# Side-chain swaps in an antibody Fv modelled against neogenin

The surface covered by the binder lay on an Ig-like C2-type domain of mouse neogenin and took in several strands and their adjoining loops. It combined a hydrophobic patch with many charged side chains, most of them acidic. All structures and outcomes described here were computed rather than measured, with effects on binding predicted from scores assigned to modelled interfaces.

Target sequence: PEEIVDLVFLMRPSSMMKVTGQSAVLPCVVSGLPAPVVRWMKNEEVLDTESSGRLVLLAGGCLEISDVTEDDAGTYFCIADNGNKTVEAQAELT

Starting Fv sequence: VH: QVKLVESGGGVVQPGRSLRLSCEASGFKLRLYDIHWVRQAPGKGLEWVAVIRTVEGLKYYADSVKGRFTISRDNSKNTVFMQMDSLRAEDTAVYYCHRGVGLRSVRFQYWGQGTLVTVSS VL: DIQMTQSPSTLSASVGDRVTITCRASQSIEDELAWYQQKAGKAPKLLIYKADNLKSGVPSRFSGSGSETDFTLTISSLQPDDVATYYCQQNYTLPLTFGQGTKVEIK

This is the structural model for those sequences.
Amino acid sequence: PEEIVDLVFLMRPSSMMKVTGQSAVLPCVVSGLPAPVVRWMKNEEVLDTESSGRLVLLAGGCLEISDVTEDDAGTYFCIADNGNKTVEAQAELT
Amino acid sequence: QVKLVESGGGVVQPGRSLRLSCEASGFKLRLYDIHWVRQAPGKGLEWVAVIRTVEGLKYYADSVKGRFTISRDNSKNTVFMQMDSLRAEDTAVYYCHRGVGLRSVRFQYWGQGTLVTVSS
Amino acid sequence: DIQMTQSPSTLSASVGDRVTITCRASQSIEDELAWYQQKAGKAPKLLIYKADNLKSGVPSRFSGSGSETDFTLTISSLQPDDVATYYCQQNYTLPLTFGQGTKVEIK
């Protein structure tokens, strides 16, 4: 039988500035039971981190964006969901 | 542009089966949770089922558990709902909508609905 | 299961009137409440999420308030385009449940 523990951010994403060609890592580490699944969104759409070479979901929920371009600028949302609760946080990439 | 289209509704006798489809355009359906909500004629809305992206987890309202089965075919960008042992009470317009997170409503989009009529 | 009770069931008002619809949950749902508008023959349209957040593109005459068990949808100045049935929905726990609906008419 599983215990329920509230979702709590251990690490939130922080807004950052990057120059074209650099990589960005946006952290999103959430504790809780059942263990949450993390998804990242930009512009109200979920980012596909499984089929894009530039967007990678790292272990623990962090988003890595390789070879940043001006088109990557904007507001990113981290959404963690465990079926019981959902928590979210956001950060700007400029 | 984001779009969901339901199909597969029709008129059937009690005890028979139908399979509804919810086809997505403009987004990858595998990245979202998909819900079914129904509305009997002249009545309110009733949540029916959800299929999650994660591990293919599925949840059903008690009124349909054991009779309805939701499934996903990512190659067709489509969610299906197999409805077996249909009853008159299942007569409704069936809507699908997408969500992010099991309980998140903020980023949803709804289809236009498909009518299922169960009558002798 | 969490029961959602709306009142009134039917509401008639004049253009320009302030309209208030209430929704009560059978237990605390924190702020996990949504309001929908449904016009005849159409799918429901989200108006408000997390009790008081207006969905983009929804007229500013719509607003939401409340928390825990008691919630309110307000239309500050009723317009002809607002003739519809309104539903509250809790999204706190499964099964997701809706209020029975409030039909808004113009006198």
């Amino acid at each position: 039988p599983e215990e329920i523990v509230d979702l709590v951010f251990l690490m939130r994403p922080s807004s950052m500035m990057k120059v074209t060609g650099q990589s960005a890592v946006l952290p999103c580490v959430v504790s809780g039971l059942p263990a949450p699944v993390v998804r990242w969104m930009k512009n109200e759409e979920v980012l596909d981190t499984e089929s894009s070479g530039r967007l990678v979901l790292l272990a623990g929920g962090c988003l890595e964006i390789s070879d940043v371009t001006e088109d990557d600028a904007g507001t990113y949302f981290c959404i963690a969901d465990n079926g019981n609760k959902t928590v979210e946080a956001q950060a700007e990439l400029t | 542009q984001v779009k969901l289209v339901e199909s597969g509704g029709g008129v059937v006798q009690p005890g028979r089966s139908l399979r509804l489809s919810c086809e997505a355009s403009g987004f990858k359906l595998r990245l979202y949770d998909i819900h079914w909500v129904r509305q009997a004629p002249g009545k309110g809305l009733e949540w029916v089922a959800v299929i999650r992206t994660v591990e293919g987890l599925k949840y059903y309202a008690d009124s349909v558990k054991g009779r309805f089965t939701i499934s996903r075919d990512n190659s067709k960008n489509t969610v299906f709902m197999q409805m077996d042992s249909l009853r008159a009470e299942d007569t409704a317009v069936y809507y699908c909508h997408r969500g992010v997170g099991l309980r998140s409503v903020r980023f949803q989009y709804w289809g236009q609905g498909t009518l299922v009529t169960v009558s002798s | 299961d969490i029961q959602m009770t709306q009142s009134p069931s039917t509401l008639s008002a004049s253009v320009g009137d302030r309209v208030t619809i209430t929704c009560r949950a059978s237990q605390s749902i924190e702020d996990e409440l949504a309001w929908y508008q449904q016009k005849a023959g159409k799918a429901p349209k989200l108006l408000i999420y997390k009790a008081d957040n207006l969905k983009s593109g929804v007229p500013s005459r719509f607003s939401g308030s409340g928390s825990e068990t008691d919630f309110t949808l307000t239309i500050s100045s009723l317009q002809p385009d607002d003739v519809a049935t309104y539903y509250c929905q809790q999204n706190y726990t499964l099964p997701l449940t809706f209020g029975q609906g409030t039909k808004v008419e113009i006198k």

Residues were numbered sequentially along each chain, without a standard antibody scheme. On the target, V37, R39, M41, F77, I79, D81, T86 and E88 belonged to strands, while E44 to D48, E50, S51 and N82 to K85 lay in loops. Each round applied its swaps to the current lead, initially the starting Fv, and was judged against it.

## 1. Heavy-chain L57F

The heavy-chain swap L57F, in CDR-H2, left the design about level by the score. Leucine had made no stable contact with the target, whereas phenylalanine reached target G83. A glycine leaves its backbone accessible to a flat ring, but this contact brought no clear gain, and heavy-chain D33 now lay near the similarly charged target D81. The swap was not kept.

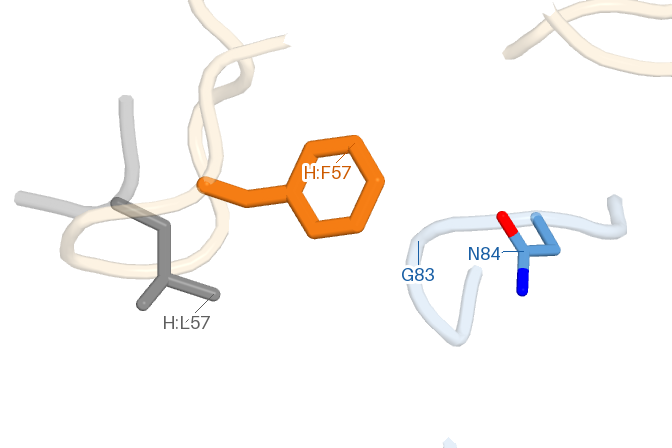
Heavy-chain L57F beside target G83 and N84, with the old side chain gray, the new one orange and target residues blue, as in all close-ups. Throughout, dashed lines are the polar contacts of just the one model drawn; a bond that most other predictions lack is treated as absent in the text.

## 2. Heavy-chain D33N and L102K

Combining heavy-chain D33N and L102K gave a design far inferior by the score. In CDR-H1, D33 had formed a salt bridge with target R39. In CDR-H3, L102 had rested against target G83 and hydrogen-bonded through its backbone to target D81. The variant could not be placed reliably, so its contacts were unknown. Removing the acid or adding a charge near target K85 might each have been responsible.

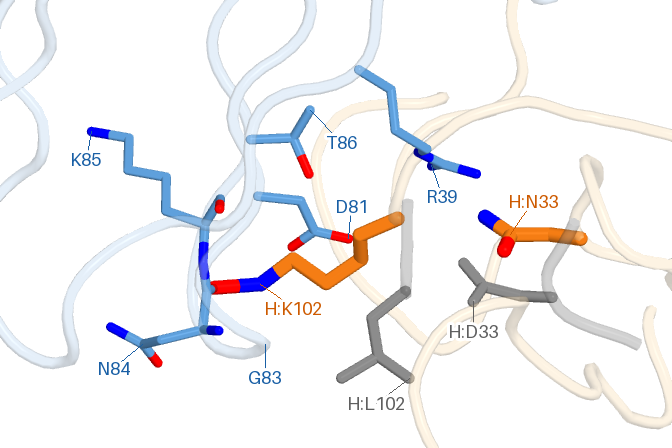
Heavy-chain L102K and D33N with target R39, D81 and G83 to T86.

## 3. Heavy-chain D33S

On its own, heavy-chain D33S was inferior by the score. Serine, short and uncharged, kept no steady contact in place of the salt bridge to target R39, and heavy-chain K28 also lost its hydrogen bond to target S51. This single swap suggested that the arginine was best met by a negative charge, and the aspartate stayed.

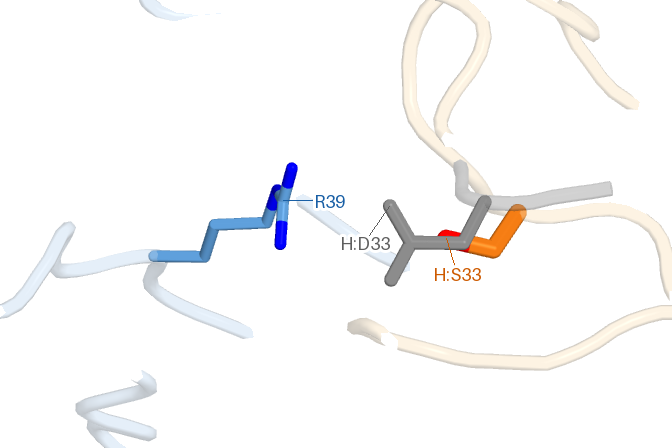
Heavy-chain D33S with target R39.

## 4. Heavy-chain F27T

The score was essentially unchanged by heavy-chain F27T, in CDR-H1. The phenylalanine had only grazed target E45, while the threonine formed a hydrogen bond with it. That glutamate already had partners in heavy-chain Y32 and R98, which may explain why another added little. The current lead retained F27.

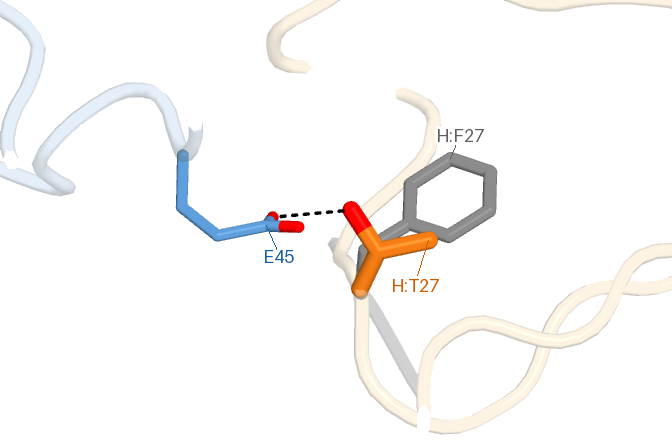
Heavy-chain F27T with target E45.

## 5. Heavy-chain R30N

With heavy-chain R30N, the design remained on a par with the current lead. The CDR-H1 arginine had formed salt bridges with target D48 and E50, and asparagine replaced them with no lasting contact. Ion pairs exposed to water often contribute little net energy, a plausible reason that these were dispensable. With nothing gained, R30 remained.

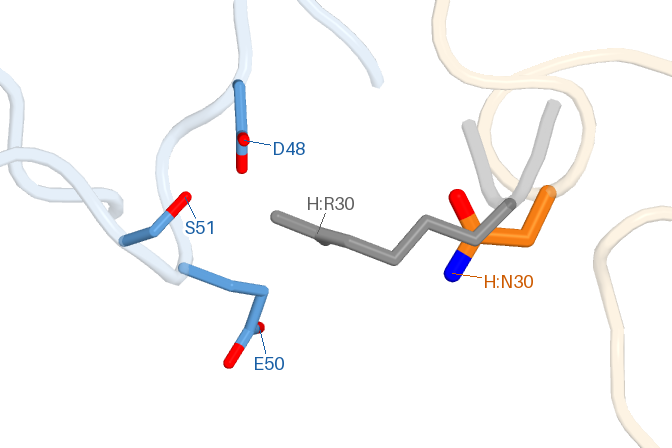
Heavy-chain R30N with target D48, E50 and S51.

## 6. Heavy-chain D33Y and F107N

Heavy-chain D33Y together with F107N proved far inferior by the score, and no dependable pose emerged. The pair removed both the acid facing target R39 and the CDR-H3 ring lying against target M41 and E44. A small amide would be expected to cover methionine poorly, but position 33 had already proved sensitive, so the cost of losing F107 could not be separated out.

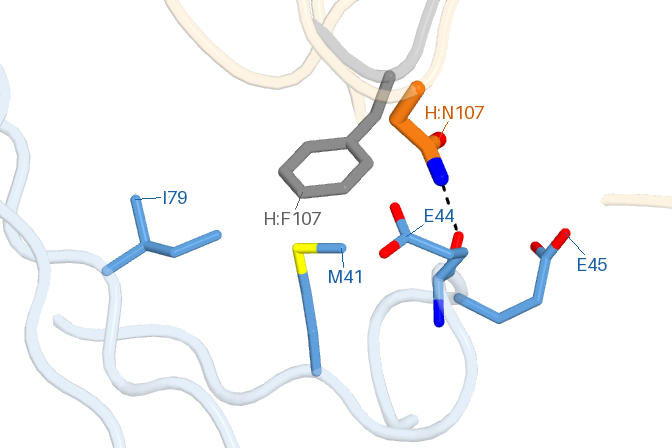
Heavy-chain F107N with target M41, E44, E45 and I79.

## 7. Heavy-chain T53I and R103Q

The heavy-chain pair T53I and R103Q was superior by the score and became the current lead. In CDR-H2, threonine had scarcely reached target R39, whereas isoleucine packed against it. In CDR-H3, arginine had contacted target N84 and hydrogen-bonded to its backbone, but held a positive charge near target K85. Neutral glutamine instead lay against target K85 and T86 and bonded to the T86 backbone.

Heavy-chain V100 also gained packing on target R39, and heavy-chain R52 on target G83, although heavy-chain D33 lay closer to the acidic target D81. Better cover of the arginine and relief of repulsion at the lysine were both plausible contributions, but neither swap was tested alone.

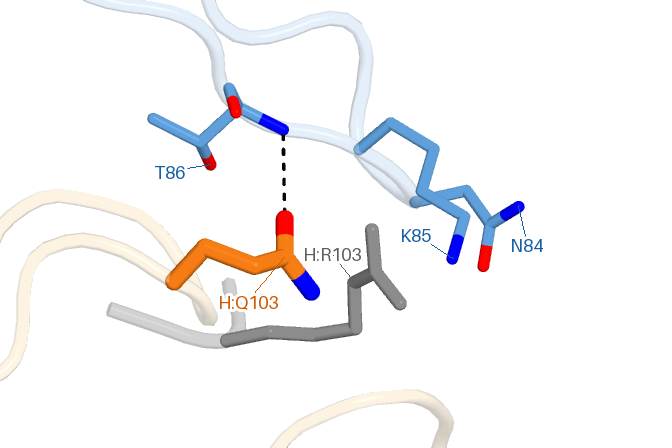
Heavy-chain R103Q with target N84, K85 and T86, the old binder laid onto the new pose.

## 8. Heavy-chain R52L

Heavy-chain R52L, in CDR-H2, was superior by the score and was carried forward. The arginine had made a salt bridge with target D81 and both packed and hydrogen-bonded at target G83, yet it also sat near the positive target R39. Leucine merely brushed G83. Elsewhere, heavy-chain L102 regained its backbone bond to target D81, while heavy-chain Q103 lost its packing on target T86. The predicted gain suggested that repulsion from R39, or the cost of burying a charge, had outweighed the arginine's favorable contacts.

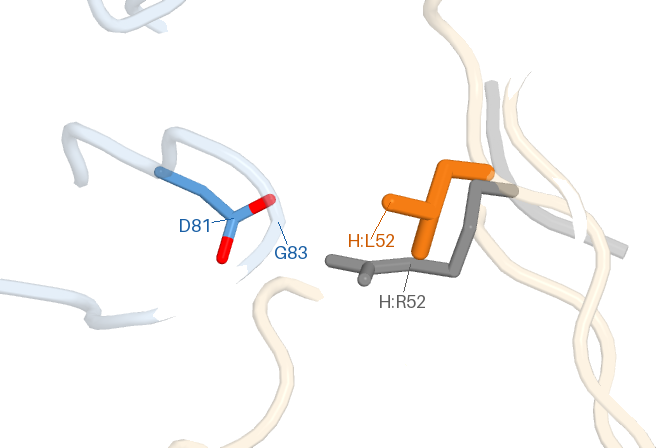
Heavy-chain R52L with target D81 and G83.

## 9. Heavy-chain Y32L and G101Q

Introducing heavy-chain Y32L and G101Q made the design far inferior by the score. The CDR-H1 tyrosine had hydrogen-bonded to target E45 and the backbone of target V46, while also packing on that valine. The CDR-H3 glycine had lightly touched target R39, D81 and T86. No trustworthy pose was obtained. Leucine could not supply the tyrosine's side-chain hydrogen bonding, and glutamine may have crowded the space at position 101, but their effects were not separable.

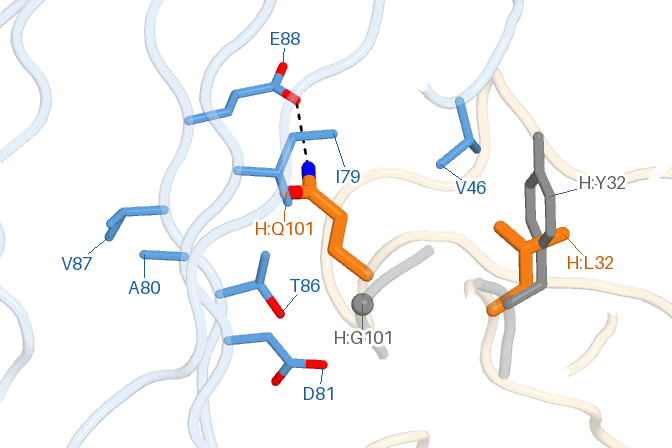
Heavy-chain G101Q and Y32L with target V46, I79 to D81 and T86 to E88.

## 10. Heavy-chain L31F

Heavy-chain L31F scored about the same as the current lead and was not adopted. Like leucine, phenylalanine at this CDR-H1 position bonded through its backbone to target R39 and lay against target V46 and D48, and it additionally reached target E50. However, heavy-chain R30 lost its salt bridge to target D48, and heavy-chain L102 its bond to target D81. The site appeared to accommodate a larger hydrophobic group without rewarding it.

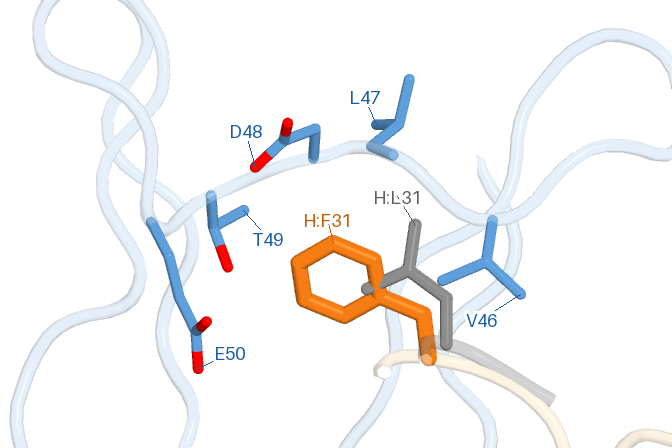
Heavy-chain L31F with target V46 to E50.

## 11. Heavy-chain Y32R and V54A

The design carrying heavy-chain Y32R and V54A was far inferior by the score. Arginine made seemingly suitable contacts: a salt bridge to target E45, a hydrogen bond to the target E44 backbone and packing on target V46. It lacked the tyrosine's bond to the V46 backbone, however, and alanine in CDR-H2 gave up most of the valine's contact with target V37. Heavy-chain V100 also parted from target V46, while heavy-chain F107 reached target F77. The new ion pair apparently could not offset these losses, which involved both swapped sites.

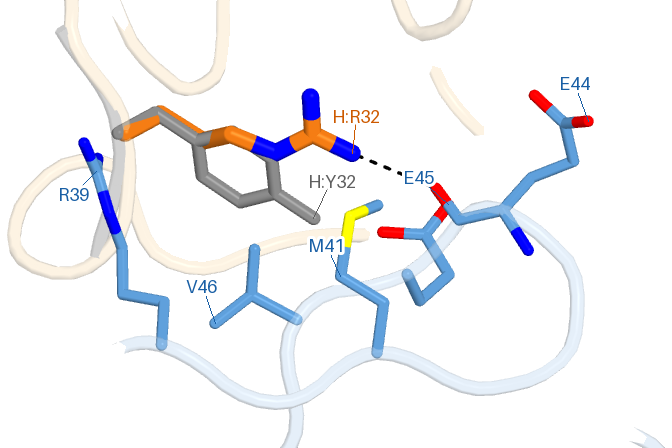
Heavy-chain Y32R with target R39, M41 and E44 to V46.

## 12. Heavy-chain Y32D and light-chain L94F

Heavy-chain Y32D, paired with light-chain L94F, came out far inferior by the score. Aspartate lost the tyrosine's hydrogen bonds and only skimmed target R39 and V46. In CDR-L3, phenylalanine made slight contact with target G83, where leucine had no steady partner.

Heavy-chain L52 and V54 gained packing around target G83, but three other heavy-chain contacts disappeared: R98 with target E45, L102 with target D81 and F107 with target E44. A short acid beside an acidic loop seemed the likelier cause, although the light-chain swap could not be excluded.

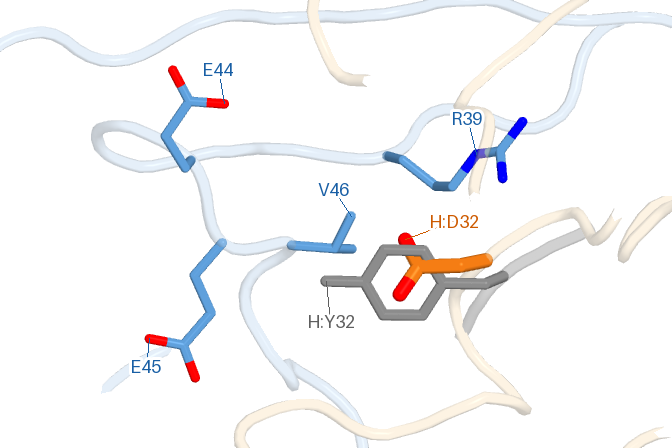
Heavy-chain Y32D with target R39 and E44 to V46.

## 13. Heavy-chain L31T and light-chain K55L

By the score, heavy-chain L31T with light-chain K55L was inferior. Threonine preserved the backbone bond to target R39 and the packing on target V46, but no longer covered target D48. In CDR-L2, the lysine's marginal contact with target E44 vanished. Heavy-chain L102 and F107 lost their respective contacts with target D81 and E44, while heavy-chain S104 gained target I79 and light-chain Y92 bonded to target K85. Either the smaller side chain at 31 or the loss of positive charge near E44 might have mattered.

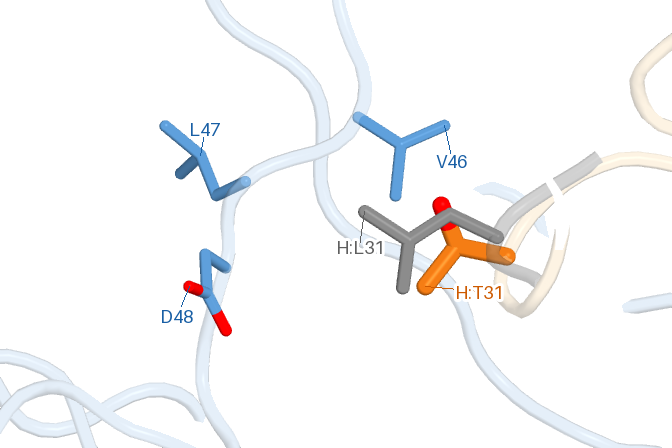
Heavy-chain L31T with target V46, L47 and D48.

## 14. Heavy-chain Y32H

The single swap heavy-chain Y32H was inferior by the score. Histidine still packed on target V46 but reproduced neither hydrogen bond, to target E45 or to the V46 backbone. New contacts from heavy-chain F107 to target F77 and from light-chain Y92 to target K85 did not compensate. This round isolated position 32 and implied that a ring alone was insufficient, with the reach of the tyrosine hydroxyl probably also needed.

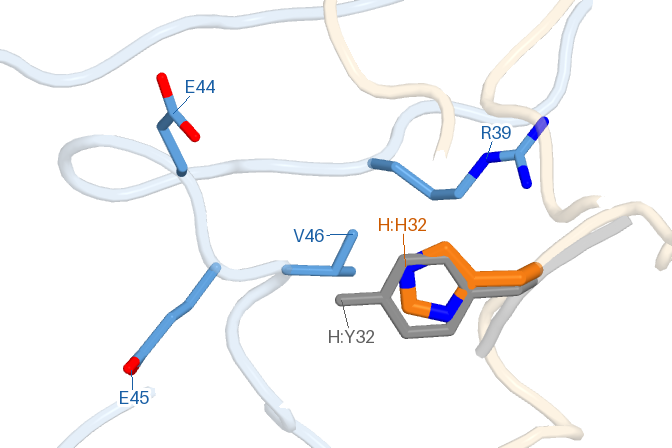
Heavy-chain Y32H with target R39 and E44 to V46.

## 15. Heavy-chain Q103N

Shortening the amide through heavy-chain Q103N made no appreciable difference to the score. Asparagine kept a hydrogen bond to the target T86 backbone, added one from its own backbone, and packed on T86 instead of target K85. Either neutral amide appeared to suit this strand, and glutamine was retained.

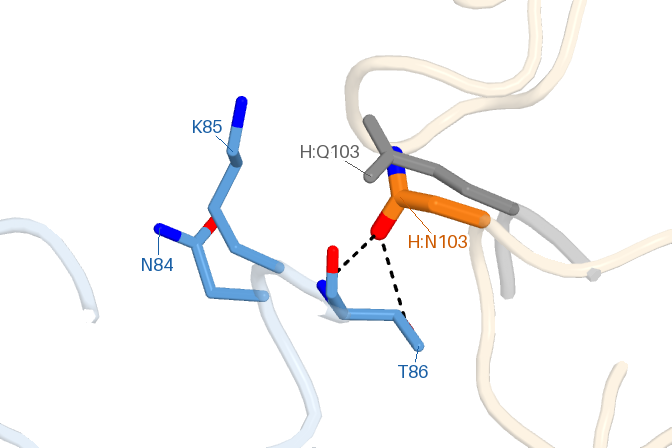
Heavy-chain Q103N with target N84, K85 and T86.

## 16. Light-chain Y92R

Light-chain Y92R, in CDR-L3, was roughly equivalent by the score and was set aside. Tyrosine had made only glancing contact with target N84 and K85, and arginine brought a like charge near that lysine. The absence of a clear penalty suggested that flexible side chains at this edge of the interface could tolerate some repulsion.

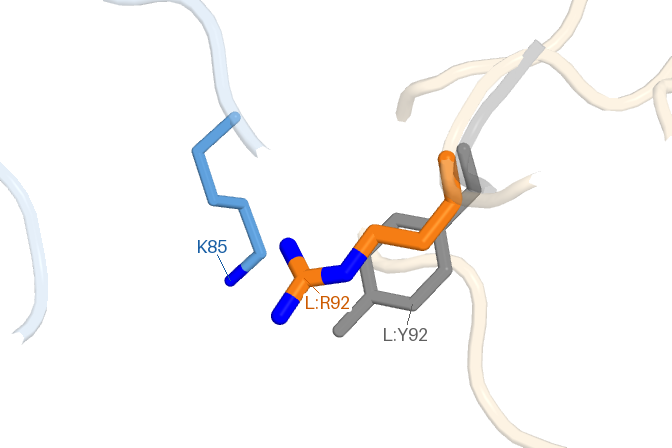
Light-chain Y92R with target K85.

## 17. Heavy-chain V54I and L57F

Heavy-chain V54I combined with L57F was superior by the score, and both swaps were kept. Isoleucine maintained the valine's packing on target V37 and extended it to target N82. Phenylalanine again lay against target G83, where leucine had lacked a stable contact. Heavy-chain Q103 recovered its packing on target T86, while heavy-chain L102 lost its bond to target D81. L57F had been neutral in round 1, but on a different background, so the gain could have come from V54I, the pair or their new surroundings.

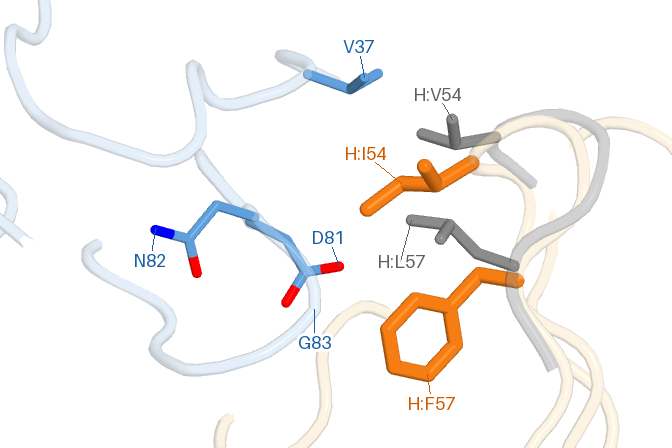
Heavy-chain V54I and L57F with target V37, D81, N82 and G83.

## The final design and what the target favored

The best design overall carried heavy-chain R52L, T53I, V54I, L57F and R103Q, with the light chain unchanged. It was far superior to the start by the score, and its interface was predicted with confidence.

Final Fv sequence: VH: QVKLVESGGGVVQPGRSLRLSCEASGFKLRLYDIHWVRQAPGKGLEWVAVILIIEGFKYYADSVKGRFTISRDNSKNTVFMQMDSLRAEDTAVYYCHRGVGLQSVRFQYWGQGTLVTVSS VL: DIQMTQSPSTLSASVGDRVTITCRASQSIEDELAWYQQKAGKAPKLLIYKADNLKSGVPSRFSGSGSETDFTLTISSLQPDDVATYYCQQNYTLPLTFGQGTKVEIK

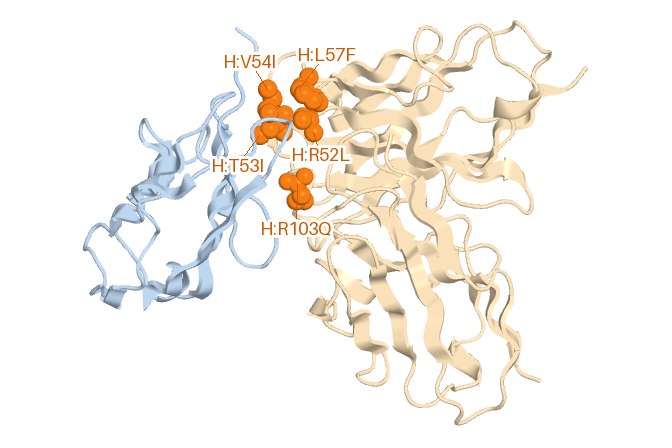
The whole final complex, with the target pale blue, the binder pale orange and side chains differing from the start shown as orange spheres.

The predictions favored keeping two CDR-H1 anchors: an acid at heavy-chain 33 for target R39, and tyrosine at heavy-chain 32 for target E45 and V46. Beside them, leucine or phenylalanine suited heavy-chain 31, whereas the salt bridges of heavy-chain R30 were expendable. Heavy-chain V100 and F107 covered the patch around target M41 and I79, and heavy-chain R98 and R106 paired with target E45 and E88, although none of these four was tested alone.

The predicted gains came with hydrophobic side chains at heavy-chain 52, 53, 54 and 57, facing target V37, R39, N82 and G83, and with a neutral amide at heavy-chain 103, beside target K85 and T86. The predictions argued against replacing either anchor and against arginine at heavy-chain 52, where a salt bridge came with a nearby like charge. Extra contacts at the margins were seldom rewarded on their own.